Substitutions in an antibody Fv against a Microbacterium HTH cro/C1-type protein

The target, an HTH cro/C1-type domain-containing protein from Microbacterium: MADAVRSALAASGHTERWLAARASLDRDDLRDKLALRTDFTVTDLADIAVALGIPIASLFPQSSGDVSRASDHQR

The starting Fv: VH: QVQLVQSGAEVKKPGASVKVSCKASGYTFTDYYIHWVRQAPGQGLEWMGYINPYNGKTEYNQKFKDRVTMTRDTSTSTVYMELSSLRSEDTAVYYCARSIPGLFSFRYWGQGTLVTVSS VL: DVVMTQSPLSLPVTLGQPASISCRSSQSLLKSNGLNRLHWFQQRPGQSPRRLIYKVSSRSSGVPDRFSGSGSGTDFTLKISRVEAEDVGVYYCSQDLEGTATFGGGTKVEIK

A model of the two together, with the target as the first chain:
């Protein structure tokens, strides 16, 4: 989840500050989640997906070893 | 490292005023609200209000609206809370706490300042 | 004004046993965006409050996983799966639904 969020944020060109504000997170709380010190909740991922304009499904990690399915996402 | 360091304990007489400071460090002072929360001996937490250090705007709990004033000094990264017309029931520990504007989750707290009001 | 009611007021527990603290609000804390604006704090004897959980279930950094939060709308619960001696203290919920905050009355956790 942290890797998916980090990749999506990088692709967006927005800052962590921007994302934290849009996801109703203290900037240090977002940093803790991205550094794997704390977990993302489903609510966090929903808020982040809305902020970035992406499907929430894209923020869930793919099963390890199932690379071919990842390239065929319907959205 | 984020810190909120408050001024020392105060002893006041009824009818006086007290001004407590909260010095912020380790972050951009104007990006976050500073709240004040008090706790009378043996009692729970009571939210008093906040100040937006960027523009100085405040929101007060209606209970304290007529007696509380919050100010800030951006050059020293310090917030002040002044409570006037003190009564014995104002005896409490006064805490400052930080939040983002969009969510009052209070990740960081000051160490507290005891204000004692006695005759 | 949103009134926050905690129960029980006092909660004596045996070490190693679970504890459950309830927080109820006088109106729904759920915003139209799906966010429940409910947070939990611990205050150990003689210390400042410490945030445990924010946004119902997000655990703060450094908070053990024996602490968990749940609920929605008006009814919220903090659980300690196995109480340890260091968990003694008073627990508070808070809300910030409409740009102000209020705290619950507190629940004192003691080892019996």
């Amino acid at each position: 989840m942290a890797d998916a969020v980090r990749s999506a944020l990088a692709a967006s060109g927005h800052t962590e500050r921007w994302l934290a504000a849009r996801a109703s997170l203290d900037r240090d709380d977002l940093r803790d989640k991205l550094a794997l010190r704390t977990d993302f909740t489903v609510t966090d991922l929903a808020d982040i997906a809305v902020a970035l304009g992406i499907p929430i499904a894209s923020l869930f990690p793919q099963s390890s070893g199932d690379v071919s399915r990842a390239s065929d996402h319907q959205r | 490292q984020v810190q909120l360091v408050q001024s020392g304990a105060e002893v006041k007489k009824p009818g006086a005023s007290v001004k407590v400071s909260c010095k912020a460090s380790g972050y951009t002072f104007t990006d976050y609200y500073i709240h004040w929360v008090r706790q009378a001996p043996g009692q729970g937490l009571e939210w008093m209000g906040y100040i937006n250090p960027y523009n100085g705007k405040t929101e007060y709990n209606q209970k304290f609206k007529d007696r509380v004033t919050m100010t800030r000094d951006t050059s020293t990264s310090t917030v002040y809370m002044e409570l006037s017309s003190l009564r014995s029931e104002d005896t409490a520990v006064y805490y400052c706490a930080r939040s983002i504007p969009g969510l009052f989750s209070f990740r960081y707290w000051g160490q507290g300042t005891l204000v004692t009001v006695s005759s | 004004d949103v009134v926050m009611t905690q129960s029980p007021l006092s909660l004596p527990v045996t070490l190693g046993q679970p504890a459950s603290i309830s927080c109820r609000s006088s109106q729904s804390l759920l915003k139209s965006n799906g966010l429940n604006r409910l947070h939990w704090f611990q205050q150990r004897p003689g210390q400042s409050p410490r945030r445990l959980i924010y946004k119902v279930s997000s655990r703060s950094s450094g908070v053990p996983d024996r602490f968990s939060g749940s609920g929605s709308g008006t009814d919220f619960t903090l659980k300690i799966s196995r109480v340890e001696a260091e968990d003694v203290g008073v627990y508070y919920c808070s809300q910030d639904l409409e740009g102000t905050a209020t705290f619950g009355g507190g629940t004192k956790v003691e080892i019996k």

The site spans helices and loops and is rich in aspartate. In the starting design, VH Arg98, VH Arg107 and VL Arg51 form salt bridges with the cluster of target Asp26, Asp28, Asp29 and Asp32. VL Lys55 pairs with target Asp44 and Asp47, and VH Asp31 with target Arg17 and Arg27. Numbering is sequential along each chain.

All structures and effects on binding described here come from prediction, not from laboratory measurement. Each round alters the best design so far, the incumbent, and is compared with it.

Round 1 combines VL Tyr54Arg and VL Ser57Thr. The framework tyrosine packs on target Asp29, and the CDR-L2 serine grazes target Thr41. What the pair does to predicted binding is weaken it severely, and the starting design stays. The variant cannot be placed with confidence, so there are no new contacts to read, and this round cannot separate the substitutions.

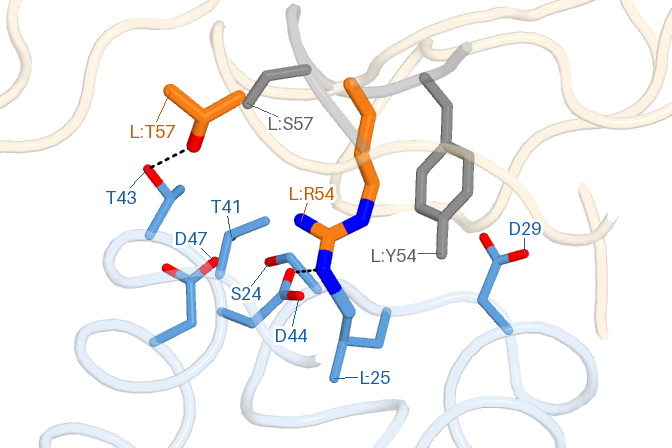
VL Tyr54Arg and Ser57Thr near target Asp29, Thr41 and Asp44, with old side chains gray, new ones orange and target residues blue. In every panel, a dashed line is a polar contact in that particular model; the discussion ignores those that don't recur across predictions.

Round 2 makes VL Ser60Arg in CDR-L2, where the serine brushes target Thr38. Predicted affinity is far lower than the incumbent's, and the serine stays. No reliable pose emerges. A long, charged side chain may fit poorly beside this target loop, but the contacts do not establish a cause.

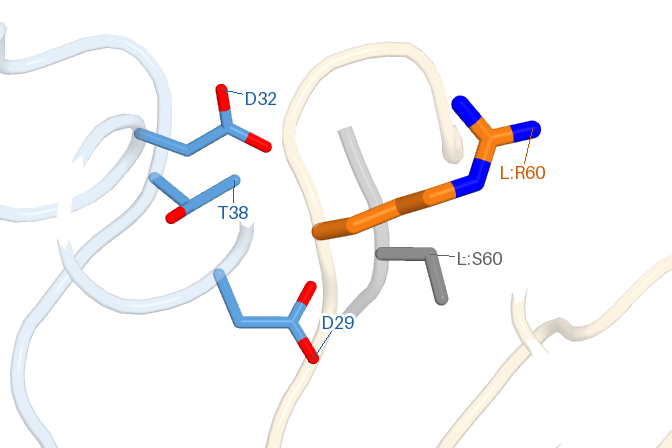
VL Ser60Arg laid onto the earlier pose, with target Asp29, Asp32 and Thr38.

Round 3 makes VL Ser61Ile, also in CDR-L2. The serine lies at the edge of contact with target Asp32, Arg37 and Thr38. Of the two designs, the better predicted binder is the variant, which becomes the incumbent. Isoleucine packs on those same residues, and VH Arg107 gains a hydrogen bond to the backbone of target Asp28. Even charged and polar side chains have carbon surfaces, and the branched isoleucine probably covers what serine is too short to reach.

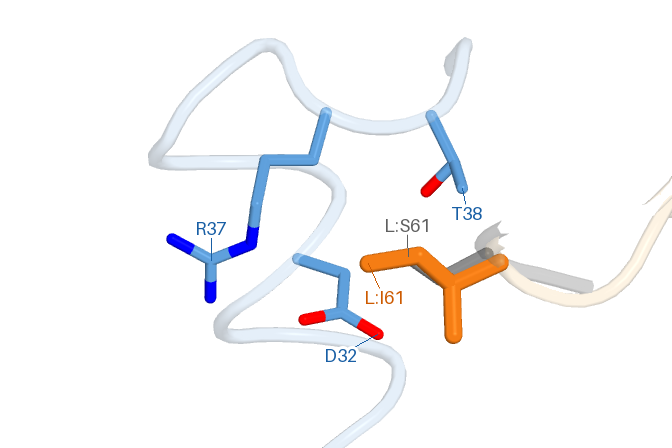
VL Ser61Ile with target Asp32, Arg37 and Thr38.

Round 4 makes VH Gly102Gln in CDR-H3, where glycine barely meets target Ser24. The substitution strengthens predicted binding and is carried forward. Glutamine packs on target Ala21 and Ser24. It likely fills space that glycine leaves empty, while its amide can remain comfortable in water.

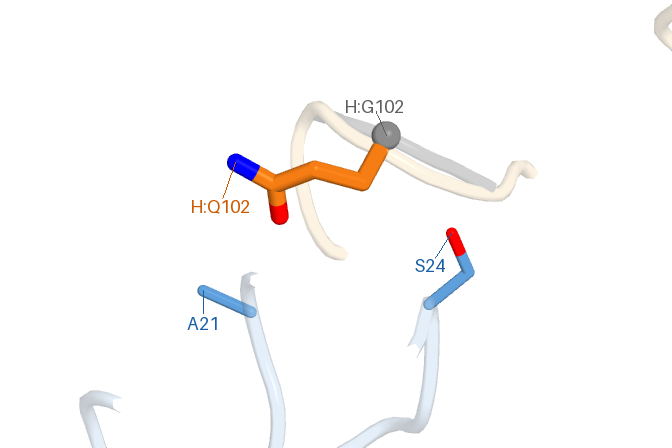
VH Gly102Gln with target Ala21 and Ser24.

Round 5 makes VL Tyr54Lys. In the incumbent, this tyrosine packs on target Asp29 and hydrogen-bonds to target Lys33. The variant's computed affinity is far lower, so tyrosine remains. The model finds no dependable pose. Although lysine could in principle pair with the aspartate, it gives up the ring's packing surface and may bring like charge close to target Lys33.

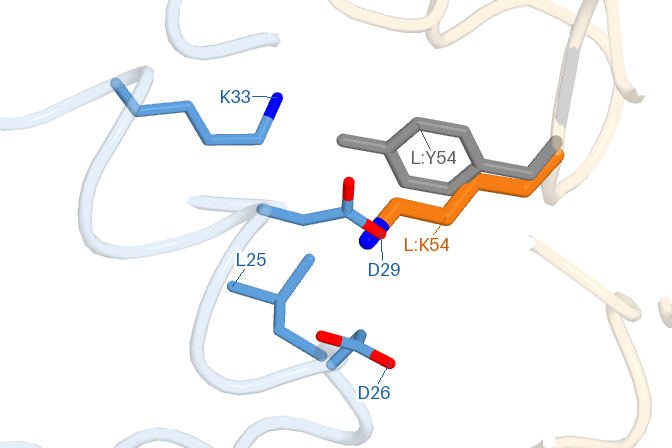
VL Tyr54Lys laid onto the earlier pose, with target Asp26, Asp29 and Lys33.

Round 6 makes VH Tyr108His in CDR-H3, where tyrosine both packs on and hydrogen-bonds to target Asp28. The better predicted binder of the two is the incumbent. Histidine keeps the hydrogen bond but not the packing. Elsewhere, VH Arg107 gains packing on target Asp26 and VL Lys55 loses its salt bridge to target Asp44. The larger ring seems to contribute something that a hydrogen bond alone does not replace.

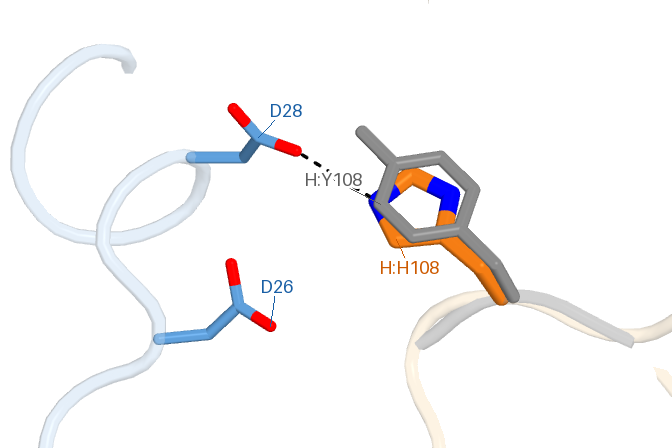
VH Tyr108His with target Asp26 and Asp28.

Round 7 makes VL Tyr54Arg on its own, replacing the tyrosine that contacts target Asp29 and Lys33. Its effect on modelled binding is to weaken it sharply, and it is dropped. Again the pose is uncertain. This substitution could therefore account for round 1 without help from VL Ser57Thr. With lysine faring just as poorly, the position appears to need tyrosine's shape and neutral hydroxyl more than a positive charge.

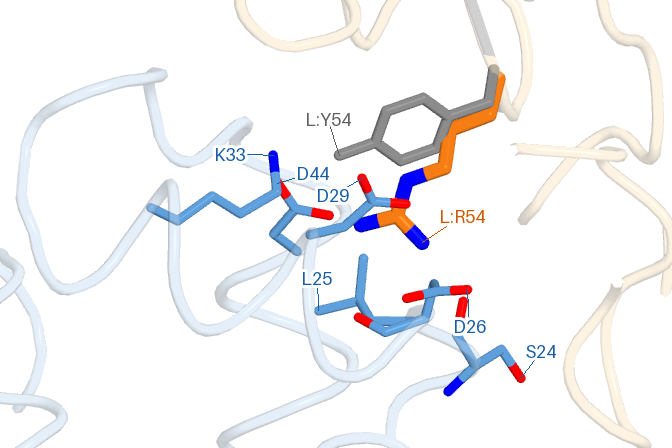
VL Tyr54Arg laid onto the earlier pose, with target Asp26, Asp29 and Lys33.

Round 8 combines VL Asn33Leu and VL Leu35Ser in CDR-L1. The asparagine grazes target Asp47, and the leucine grazes target Ser24, Thr43 and Asp47. Predicted affinity is higher, and the variant becomes the incumbent. VL Leu33 and Ser35 remain only marginally in touch with target Asp47, the serine also with Thr43. VL Arg37 gains a hydrogen bond to target Ser24, while VL Lys55 loses its bridge to target Asp44. The loop may settle better against the target, but neither substitution can be credited alone.

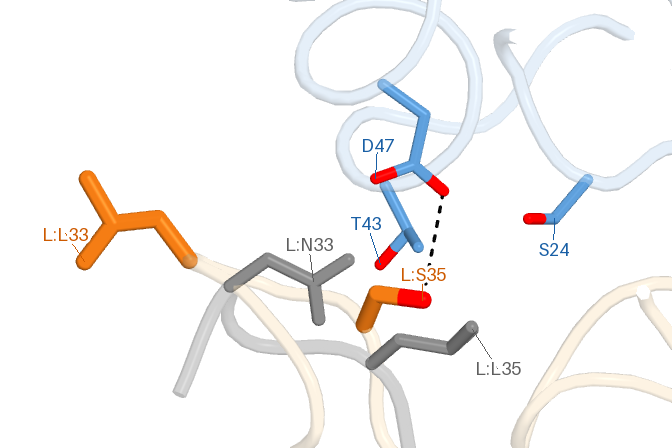
VL Asn33Leu and Leu35Ser with target Ser24, Thr43 and Asp47.

Round 9 combines VH Ile100His and VL Ser58Ala. The CDR-H3 isoleucine packs along target Ser24, Leu25 and Asp26, and the CDR-L2 serine lightly touches target Lys33, Thr41 and Asp44. Between variant and incumbent, the prediction prefers the incumbent. Histidine packs on target Ala21 in place of Ser24, keeping Leu25 and Asp26, and alanine no longer reaches Asp44. VH Gln102 loses its packing on target Ala21, while VH Tyr32 gains a hydrogen bond to target Arg27. The histidine may be displacing the glutamine, though the alanine could share the blame.

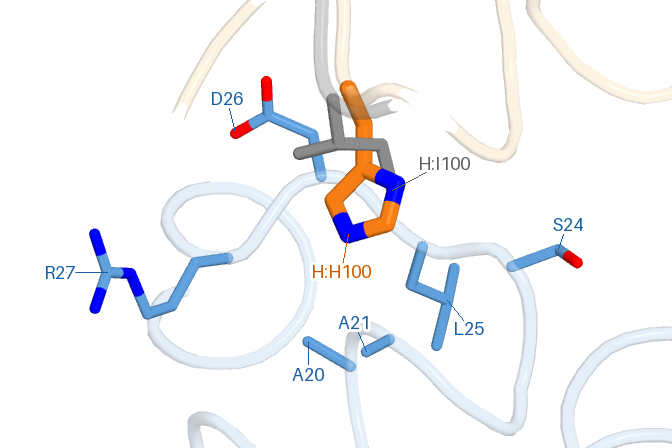
VH Ile100His with target Ala21, Ser24, Leu25 and Asp26.

Round 10 makes VH Gln102Phe, replacing the glutamine that packs on target Ala21 and Ser24. The change weakens predicted binding, so glutamine is kept. Phenylalanine packs on target Ala21 but loses Ser24. Since glutamine outdoes both glycine and phenylalanine, the advantage probably lies in a flexible side chain that reaches both residues, rather than in bulk.

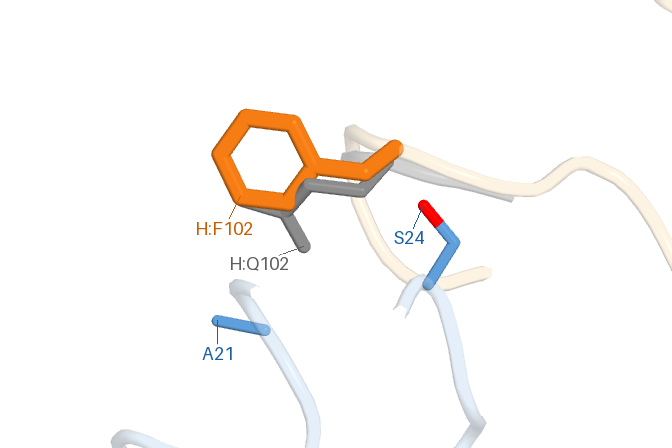
VH Gln102Phe with target Ala21 and Ser24.

Round 11 makes VL Leu33His, where leucine skims target Asp47. Computed affinity is similar to the incumbent's, and leucine stays. Histidine makes no lasting contact with the target, which suggests that the leucine's light touch is worth little.

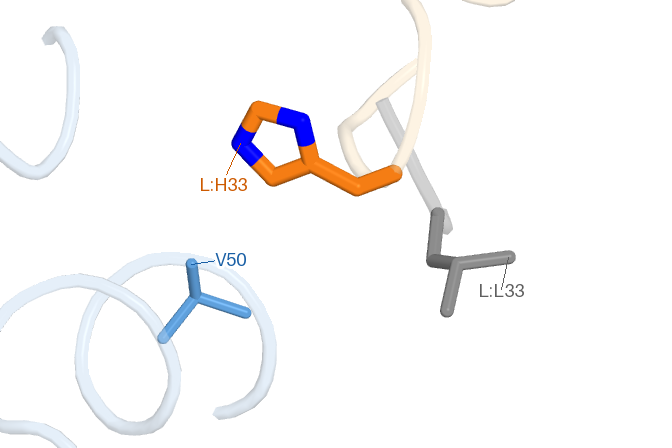
VL Leu33His with target Val50.

Round 12 makes VL Leu33Val, shortening the same side chain beside target Asp47. Neither design is clearly the better predicted binder, so the incumbent stands. Valine skims the aspartate as leucine does, and the extra carbon seems not to matter.

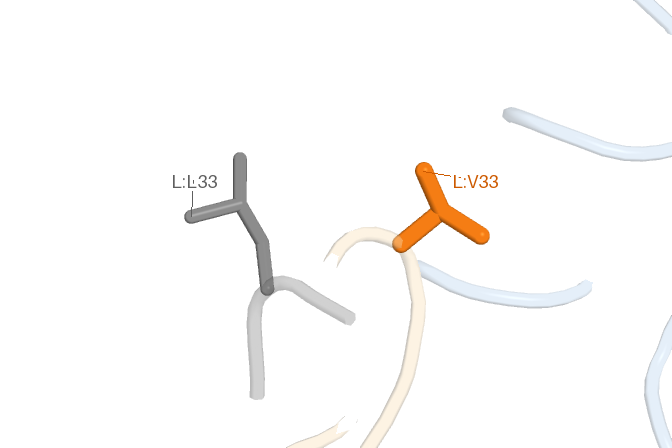
VL Leu33Val with the old binder laid onto the new pose and no target residue close enough to draw.

Round 13 makes VL Ser35Ala, where serine brushes target Thr43 and Asp47. This leaves predicted binding about as it is, and serine is retained. Alanine keeps those faint contacts, but VL Arg37 loses its hydrogen bond to target Ser24. Neither that bond nor the serine hydroxyl looks essential, so the bond is a doubtful explanation for the gain in round 8.

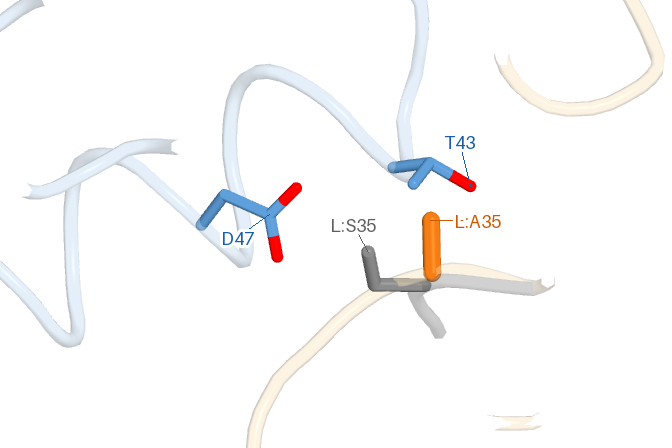
VL Ser35Ala with target Thr43 and Asp47.

Round 14 makes VL Arg59Leu in CDR-L2, where arginine just reaches target Thr38. Expected affinity is much the same, and the incumbent is unchanged. Leucine makes the same marginal contact, so the charge here apparently does little for the interface.

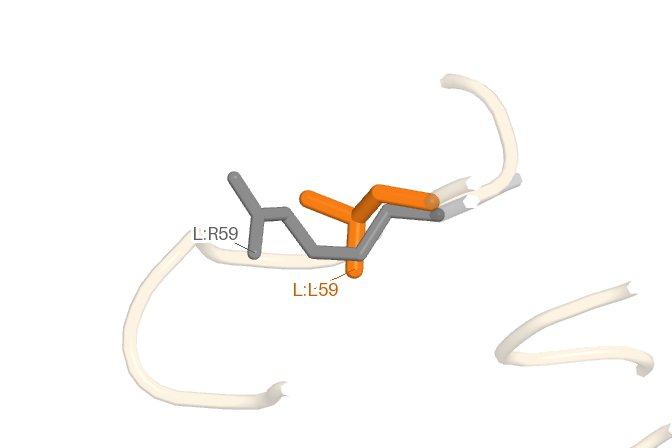
VL Arg59Leu, with no target residue close enough to draw.

Round 15 makes VL Ser58Arg, replacing the serine that sits lightly against target Lys33, Thr41 and Asp44. Of the two, the incumbent is by far the better predicted binder. Arginine packs on target Thr43 and forms a salt bridge with Asp47, but the pose shifts. VH Leu103 gains packing on target Leu25, and VH Arg107 and VL Arg51 gain contacts with target Asp26. Meanwhile VH Arg98 loses its bridge to that aspartate, VH Asp31 its packing on target Arg27, and VH Ile100 its packing on target Ser24. Accommodating the long side chain probably costs more than its salt bridge returns.

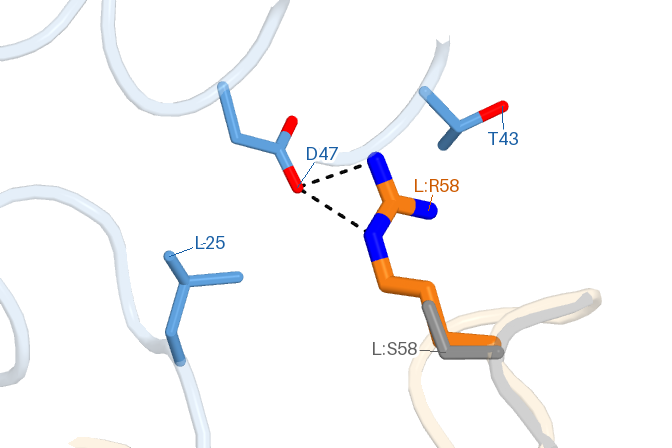
VL Ser58Arg with the old binder laid onto the new pose, showing target Leu25, Thr43 and Asp47.

Round 16 makes VL Leu33Met, at the leucine bordering target Asp47. Modelled binding is left essentially as it is, and the substitution is not adopted. Methionine holds no steady contact, consistent with a position on the fringe of the interface.

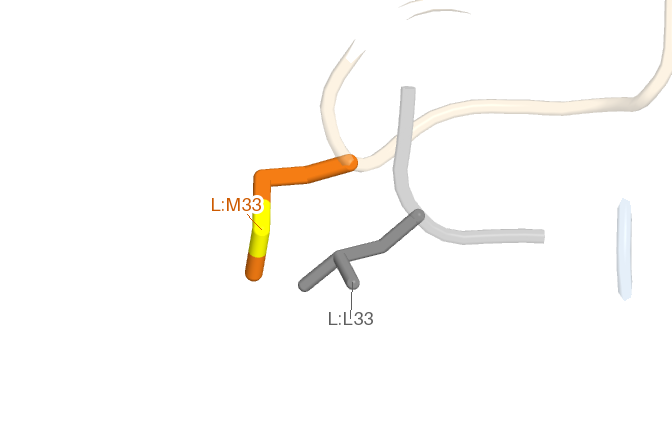
VL Leu33Met, with no target residue close enough to draw.

Round 17 makes VL Leu33Arg, again replacing the leucine that grazes target Asp47. Predicted affinity is similar, so leucine remains. Arginine forms no persistent contact, even with the aspartate. A nearby opposite charge is apparently not enough to hold a flexible side chain in place.

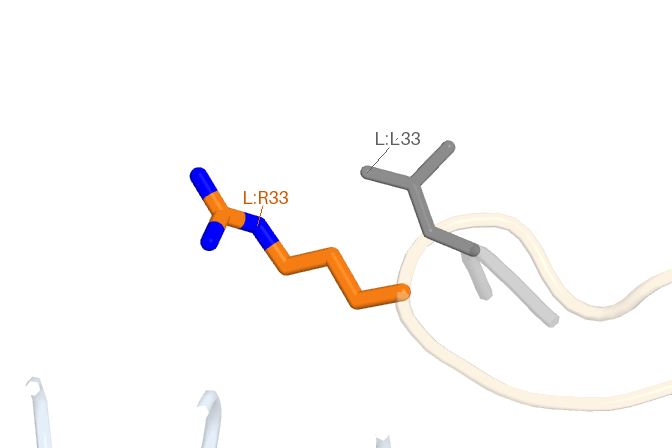
VL Leu33Arg with the old binder laid onto the new pose and no target residue close enough to draw.

Round 18 makes VH Ser105Ile in CDR-H3, where serine barely contacts target Asp29. The better predicted binder, by a wide margin, is the incumbent. Isoleucine only brushes target Asp26 and Asp29. VL Lys55 regains its bridge to target Asp44, but VH Asp31 loses packing on target Arg27, and both VH Gln102 and VL Arg37 lose contacts with target Ser24. A bulky nonpolar group beside these aspartates may disturb the loop's seating without adding useful packing.

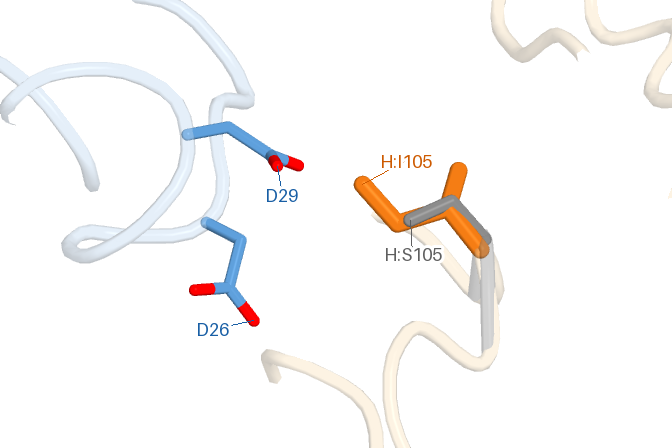
VH Ser105Ile with target Asp26 and Asp29.

The best design overall comes from round 8 and carries VH Gly102Gln with VL Asn33Leu, Leu35Ser and Ser61Ile. It is predicted to bind far better than the starting Fv, with a confidently modelled interface.

Its sequence: VH: QVQLVQSGAEVKKPGASVKVSCKASGYTFTDYYIHWVRQAPGQGLEWMGYINPYNGKTEYNQKFKDRVTMTRDTSTSTVYMELSSLRSEDTAVYYCARSIPQLFSFRYWGQGTLVTVSS VL: DVVMTQSPLSLPVTLGQPASISCRSSQSLLKSLGSNRLHWFQQRPGQSPRRLIYKVSSRSIGVPDRFSGSGSGTDFTLKISRVEAEDVGVYYCSQDLEGTATFGGGTKVEIK

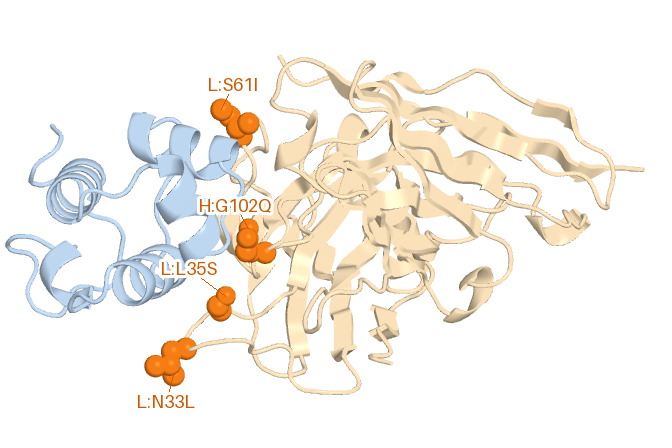
The final complex, with the target pale blue, the binder pale orange and side chains that differ from the start shown as orange spheres.

The predictions favor a binder that keeps its charge pairing and adds close packing around it. VH Arg98, VH Arg107 and VL Arg51 meet the target's aspartate cluster, VL Lys55 meets target Asp47, and VH Asp31 meets target Arg17 and Arg27, although none of these is tested by substitution. Tyrosine is preferred at VL 54, against target Asp29 and Lys33, and at VH 108, against target Asp28. Isoleucine suits VL 61 beside target Asp32, Arg37 and Thr38. Glutamine suits VH 102 over target Ala21 and Ser24, with VH Ile100 and Leu103 packing alongside.

Small side chains look safest at VH 105, VL 58 and VL 60. VL 33 and VL 59 tolerate the replacements tried, and VL 35 accepts serine or alanine. The predictions discourage phenylalanine at VH 102, isoleucine at VH 105 and, acidic as the site is, added positive charge at VL 54, 58 or 60.